Engineer: The target is a DUF695 domain-containing protein from Rhodocyclales: MKLPIPRCLIHWFGALLFFAWVPVCQAQTQSALGPWLILERNLNEQPEIVSVIRDLPSKDIQQRFPVLLKIMWGYEALPNGLPTERDLILARKLYSGLDSLVGEQGIHAMTRTGGGGRTMYYYVKEAGTLNKGIRAFFDAYPPISVKVVASKDPSWQRVREMLSAIKR

The starting nanobody, numbered sequentially like the target, is: DVQLQESGGGLVQAGGSLRLSCAASGSSVNSGMMGWWRQAPGKEREFVARIWPGDGPYLADSVKGRFTISIDSAENTLALQMNRLKPEDTAVYYCFAVIKGAYWGQGTQVTVSS

Analyst: Every structure and outcome here is a computed prediction, unconfirmed by experiment.

Engineer: What do F96S, I99L and A102N do in CDR3?

Analyst: They are predicted to weaken binding sharply. The binder's Phe96 and Ala102 originally rest on target Ala136 and Leu101, while Ile99 grazes target Ser100. The variant has no reliable pose, perhaps because polar side chains suit those nonpolar contacts poorly.

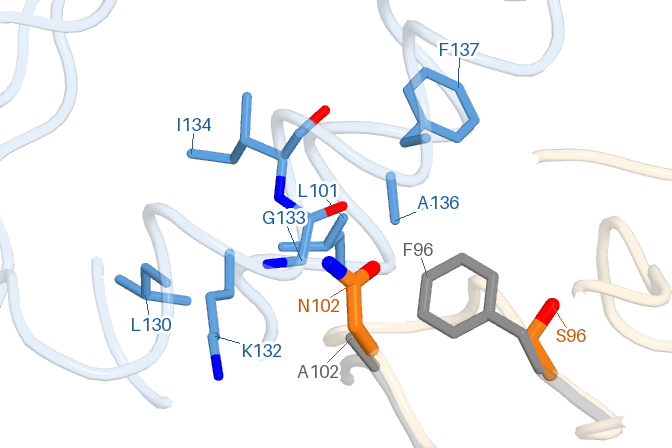
A102N and F96S near target Leu101 and Ala136, with old side chains gray, new ones orange and target residues blue. These views use one predicted model apiece and draw its polar contacts as dashes; the description keeps to bonds found in a majority of the models.

Engineer: How about M33F in CDR1, with K100G and G101Q in CDR3?

Analyst: That ranks far lower. In the current lead, Met33 meets target Phe137, and the backbones of Lys100 and Gly101 hydrogen-bond to target Ser100. With the new placement uncertain, no single swap can be blamed.

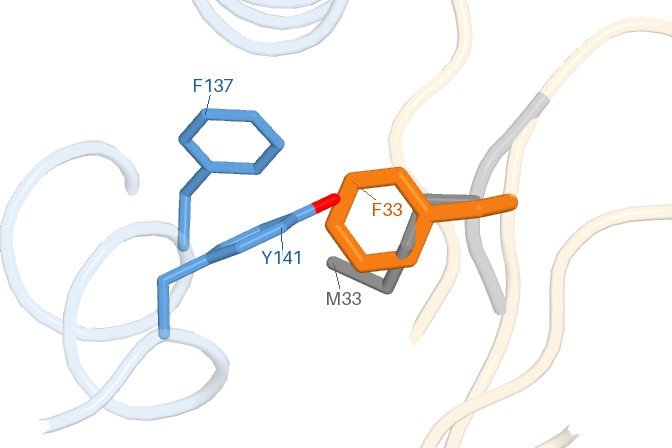
M33F near target Phe137 and Tyr141.

Engineer: And F96I alone?

Analyst: It is predicted to impair binding severely, leaving no dependable pose. Isoleucine is still hydrophobic, so the contact with target Ala136 probably needs phenylalanine's broad, flat ring.

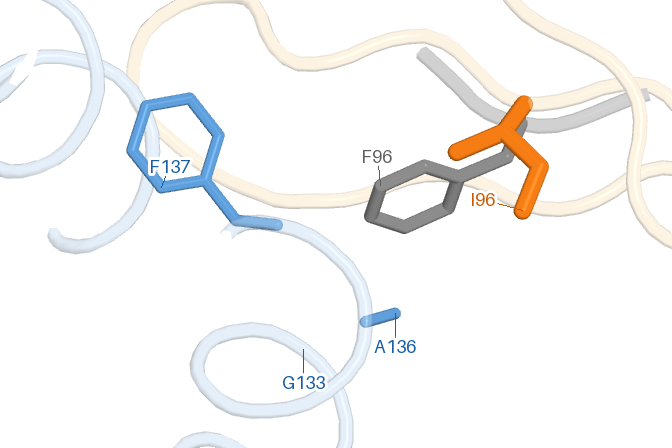
F96I near target Gly133, Ala136 and Phe137.

Engineer: What about V29F and N30R in CDR1, plus V98I in CDR3?

Analyst: The result is a poorer predicted binder. The binder's Val29 and Asn30 have no lasting target contact, while Val98 lies against target Gly97, Ser100 and Leu101. The new pose is too uncertain to reveal a cause.

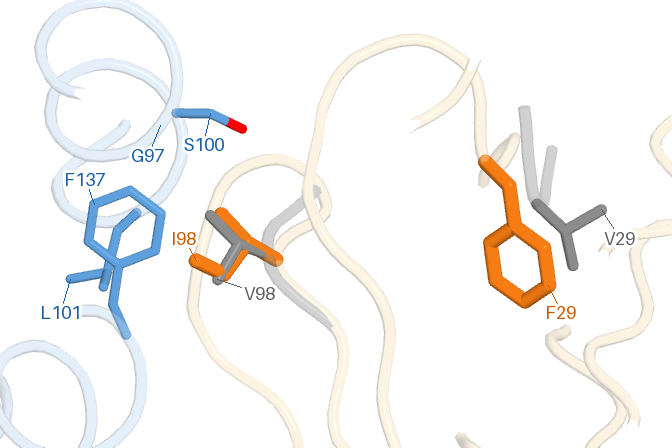
V98I and V29F, with target Gly97, Ser100 and Leu101.

Engineer: Suppose CDR3 takes F96L, V98G and I99E?

Analyst: That is predicted to diminish binding greatly. The ring over target Ala136 goes, as does the side chain against target Leu101. Either loss might explain why the binder finds no clear position.

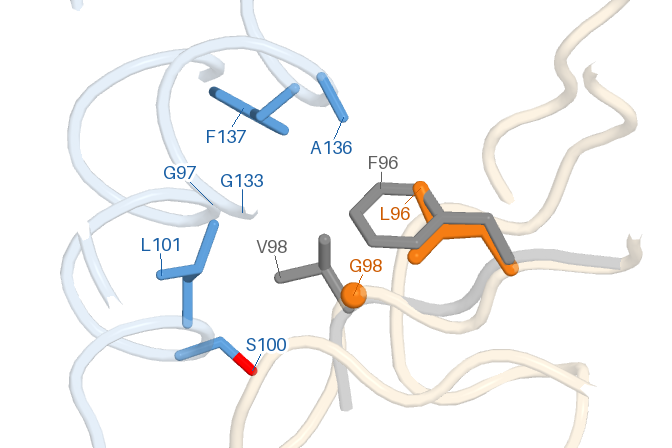
V98G and F96L near target Leu101 and Ala136.

Engineer: What does G54I do in CDR2?

Analyst: It is predicted to improve binding and becomes the current lead. Glycine makes no consistent contact, whereas isoleucine brushes target Lys93. The binder's Asp55, already salt-bridged to that lysine, gains a hydrogen bond to target Tyr141, so the swap may help by settling the loop.

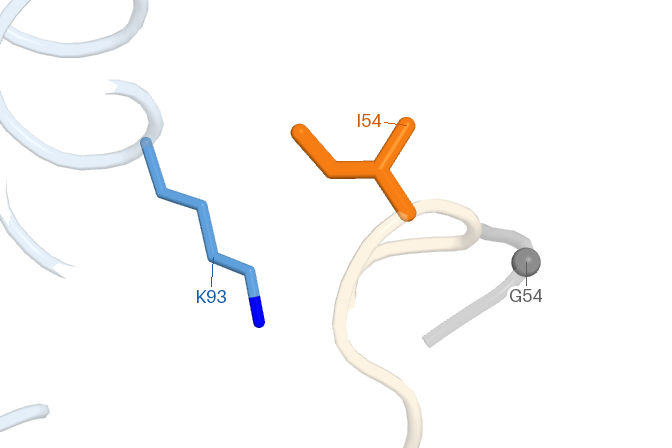
G54I beside target Lys93.

Engineer: How do W52L in CDR2 and G101Q in CDR3 fare?

Analyst: Far lower is where they rank, without a trustworthy pose. The binder's Trp52 spans target Lys93, Phe137 and Tyr141, which leucine probably cannot match. Glutamine might also disturb the backbone bond between the binder's Gly101 and target Ser100.

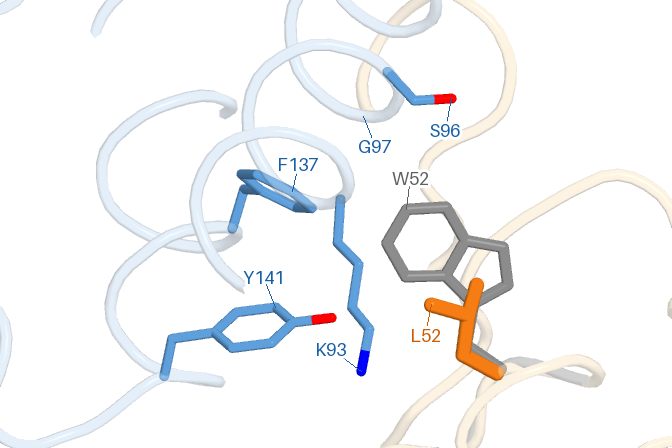
W52L near target Lys93, Phe137 and Tyr141.

Engineer: And V29L by itself?

Analyst: It is predicted to weaken binding. Neither side chain holds a contact with the target, so the interface offers no explanation.

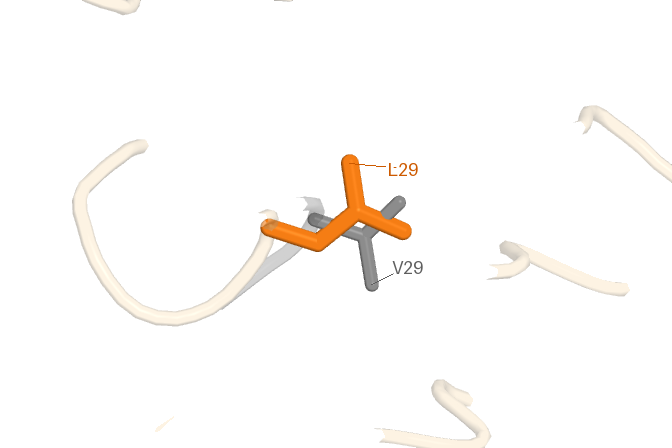
V29L, with no target residue close enough to show.

Engineer: What happens with I54Q?

Analyst: It ranks lower. Glutamine loses the light touch on target Lys93. The binder's Asp55 drops its hydrogen bond to target Tyr141, and Trp52 trades packing on that tyrosine for a hydrogen bond. Isoleucine seems to support its neighbours better.

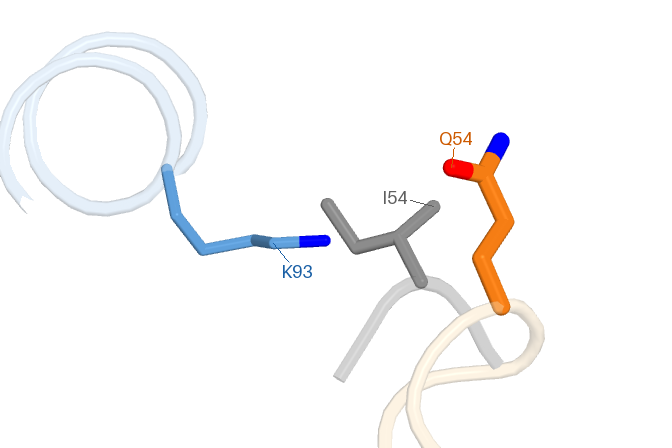
I54Q beside target Lys93.

Engineer: What about W52V alone?

Analyst: This is a poorer predicted binder. Where tryptophan covers target Lys93, Phe137 and Tyr141, valine only skims the tyrosine, and the binder's Asp55 loses its hydrogen bond there. A large ring appears necessary to span this patch.

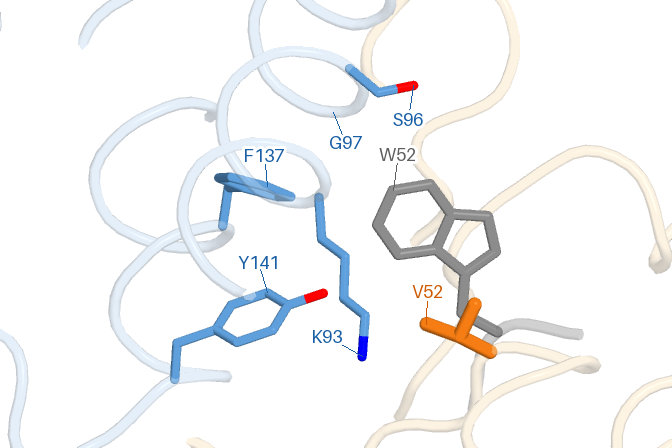
W52V near target Lys93, Phe137 and Tyr141.

Engineer: And D55V, in the same loop?

Analyst: It is predicted to impair binding heavily, and the pose becomes unreliable. Valine can make neither aspartate's salt bridge to target Lys93 nor its hydrogen bond to target Tyr141, suggesting that these anchor CDR2.

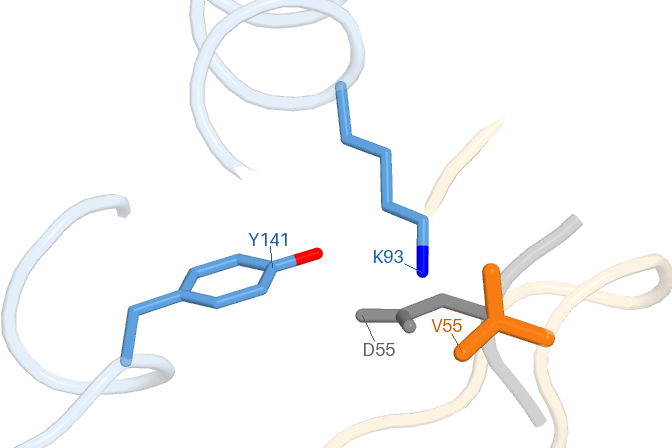
D55V near target Lys93 and Tyr141.

Engineer: What if R50V in CDR2 and G101K in CDR3 accompany D55V?

Analyst: The combination ranks far lower, with no settled pose. Besides the aspartate, it removes the binder's Arg50, which lies against target Ala140 and Tyr141 and hydrogen-bonds to the alanine's backbone. D55V is very costly alone, so the others' effects are unclear.

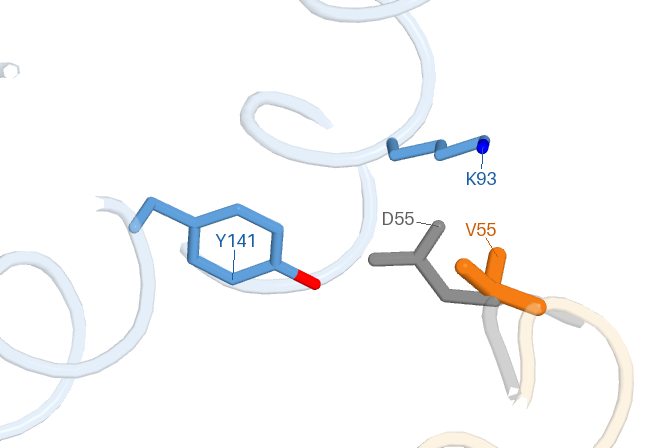
D55V, with target Lys93 and Tyr141.

Engineer: How does M33F pair with V98I?

Analyst: Together they are predicted to boost binding, and both enter the current lead. Phe33 keeps methionine's contact with target Phe137 and adds target Ala140. Ile98 keeps target Ser100 and Leu101 and also reaches Phe137. The binder's Ile54 now presses on target Lys93 and its Tyr58 on target Ala140, though Arg50 loses its hydrogen bond. Fuller hydrophobic packing probably outweighs that loss, but neither swap is isolated.

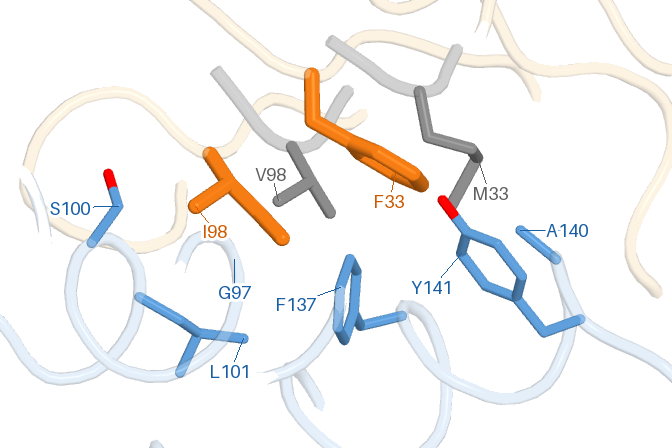
V98I and M33F near target Leu101, Phe137 and Ala140.

Engineer: What about V29L and N30S in CDR1, with P57T in CDR2?

Analyst: They make a better predicted binder, and all three carry forward. None of these positions steadily contacts the target, before or after, yet the binder's framework Trp37 gains packing and a hydrogen bond with target Asp139. The effect looks indirect, and since V29L alone ranks lower earlier, context may matter.

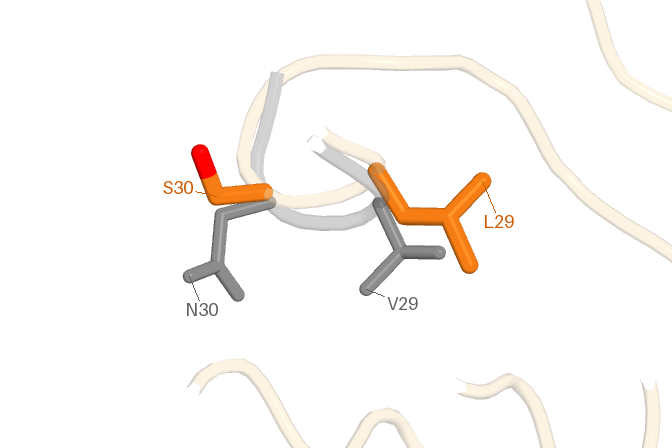
V29L and N30S, with no target residue close enough to show.

Engineer: And I54P, Y58R and I98V?

Analyst: These are predicted to diminish binding steeply. Pro54 only grazes target Lys93, and Val98 no longer reaches target Phe137. Arg58 gains a hydrogen bond to target Ala140's backbone but gives up target Pro142, while the binder's Arg50 leaves target Tyr141. The new bond apparently cannot repay the lost packing.

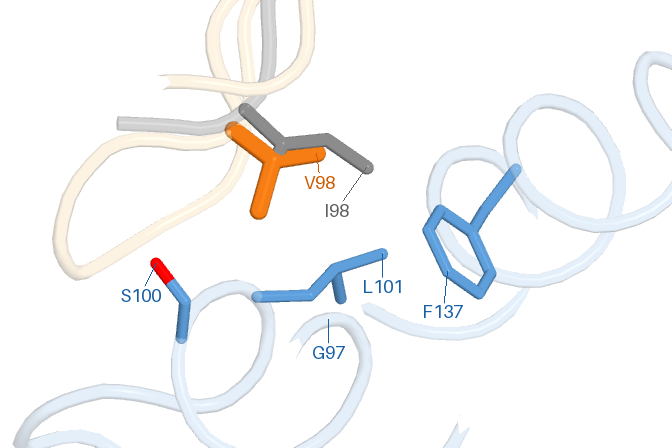
I98V near target Ser100, Leu101 and Phe137.

Engineer: What comes of R50Y, I54L and G101P?

Analyst: A much poorer predicted binder, with no credible pose. The swaps alter residues facing target Ala140, Lys93 and Ser100 respectively. Proline has no backbone hydrogen to donate and could disrupt the pairing with Ser100, though its share is unknown.

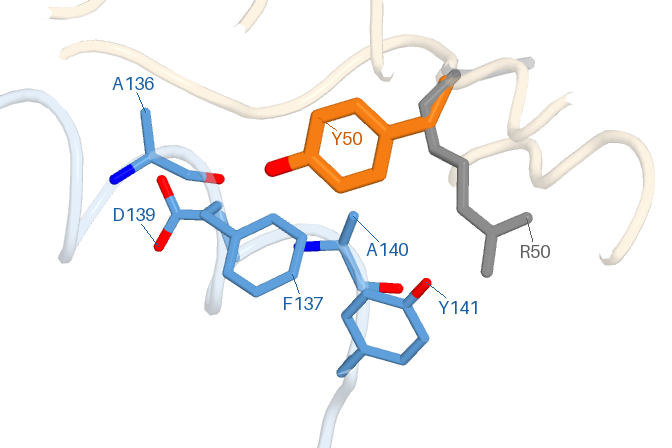
R50Y near target Ala140 and Tyr141.

Engineer: How about I54A, D55Q and I99L?

Analyst: That step is predicted to weaken binding greatly. Ala54 and Leu99 lose touch with the target. Neutral Gln55 still leans on target Lys93 but lacks the salt bridge and the bond to target Tyr141. Hydrogen bonds from the binder's Trp37 and Lys100 vanish too, as does Tyr58's contact with target Ala140, suggesting widespread loosening.

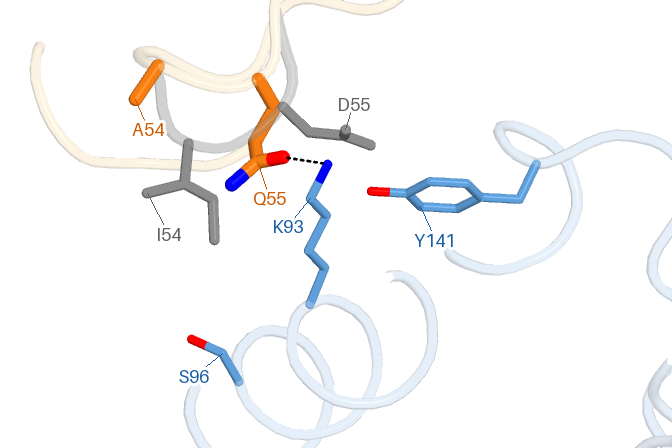
D55Q and I54A near target Lys93 and Tyr141.

Engineer: And Y58W with A102I?

Analyst: The pair ranks lower. Ile102 keeps target Leu101 and adds target Leu130 and Gly133, but Trp58 only skims target Ala140 and Pro142, where tyrosine sits snugly. Extra bulk evidently does not guarantee a better fit.

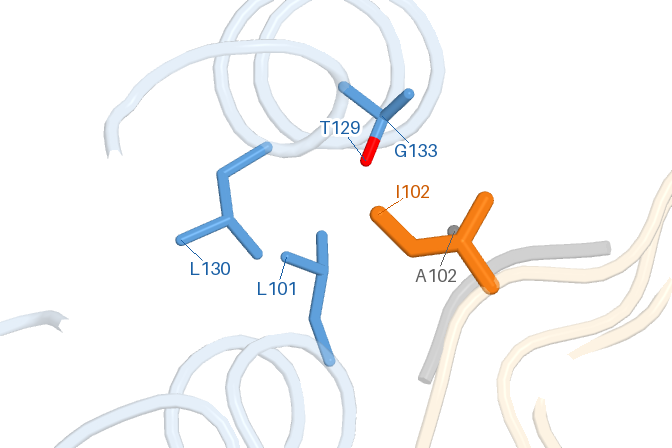
A102I near target Leu101, Leu130 and Gly133.

Engineer: Which design is best overall?

Analyst: The one carrying V29L, N30S, M33F, G54I, P57T and V98I, which ranks far above the start and has a confidently predicted interface: DVQLQESGGGLVQAGGSLRLSCAASGSSLSSGFMGWWRQAPGKEREFVARIWPIDGTYLADSVKGRFTISIDSAENTLALQMNRLKPEDTAVYYCFAIIKGAYWGQGTQVTVSS

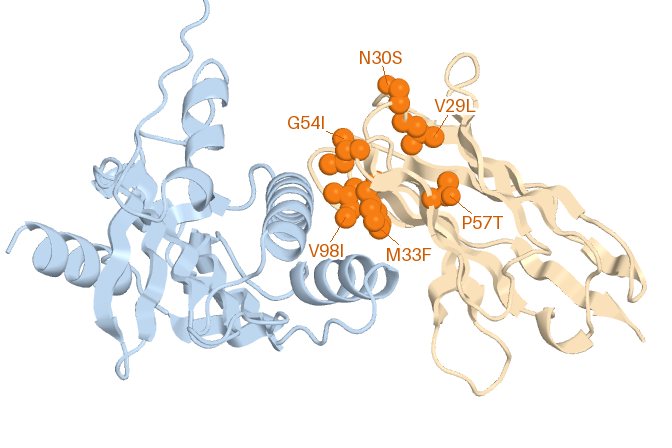
The final complex, with the target pale blue, the binder pale orange and changed side chains as orange spheres.

Engineer: So what does this target want from a binder?

Analyst: The predictions favor hydrophobic cover for its helical surface, with an acidic anchor alongside. Single swaps support the binder's Phe96 over target Ala136, a large aromatic Trp52 across target Lys93, Phe137 and Tyr141, and a negatively charged Asp55 pairing with Lys93 and Tyr141. Hydrophobic Ile54 beats both glycine and glutamine.

Grouped swaps less directly favor the binder's Phe33 and Ile98 around target Phe137, Tyr58 on target Pro142, Arg50 against target Ala140, and Gly101 for backbone pairing with target Ser100. Framework Trp37, Phe47 and Trp104, never varied, cover target Ala136, Asp139 and Ala140.

The predictions argue against trading the rings at binder positions 52 and 96 for aliphatic side chains, or removing the charge at 55. Replacing the binder's Arg50 or Gly101 also looks risky, although neither is changed alone.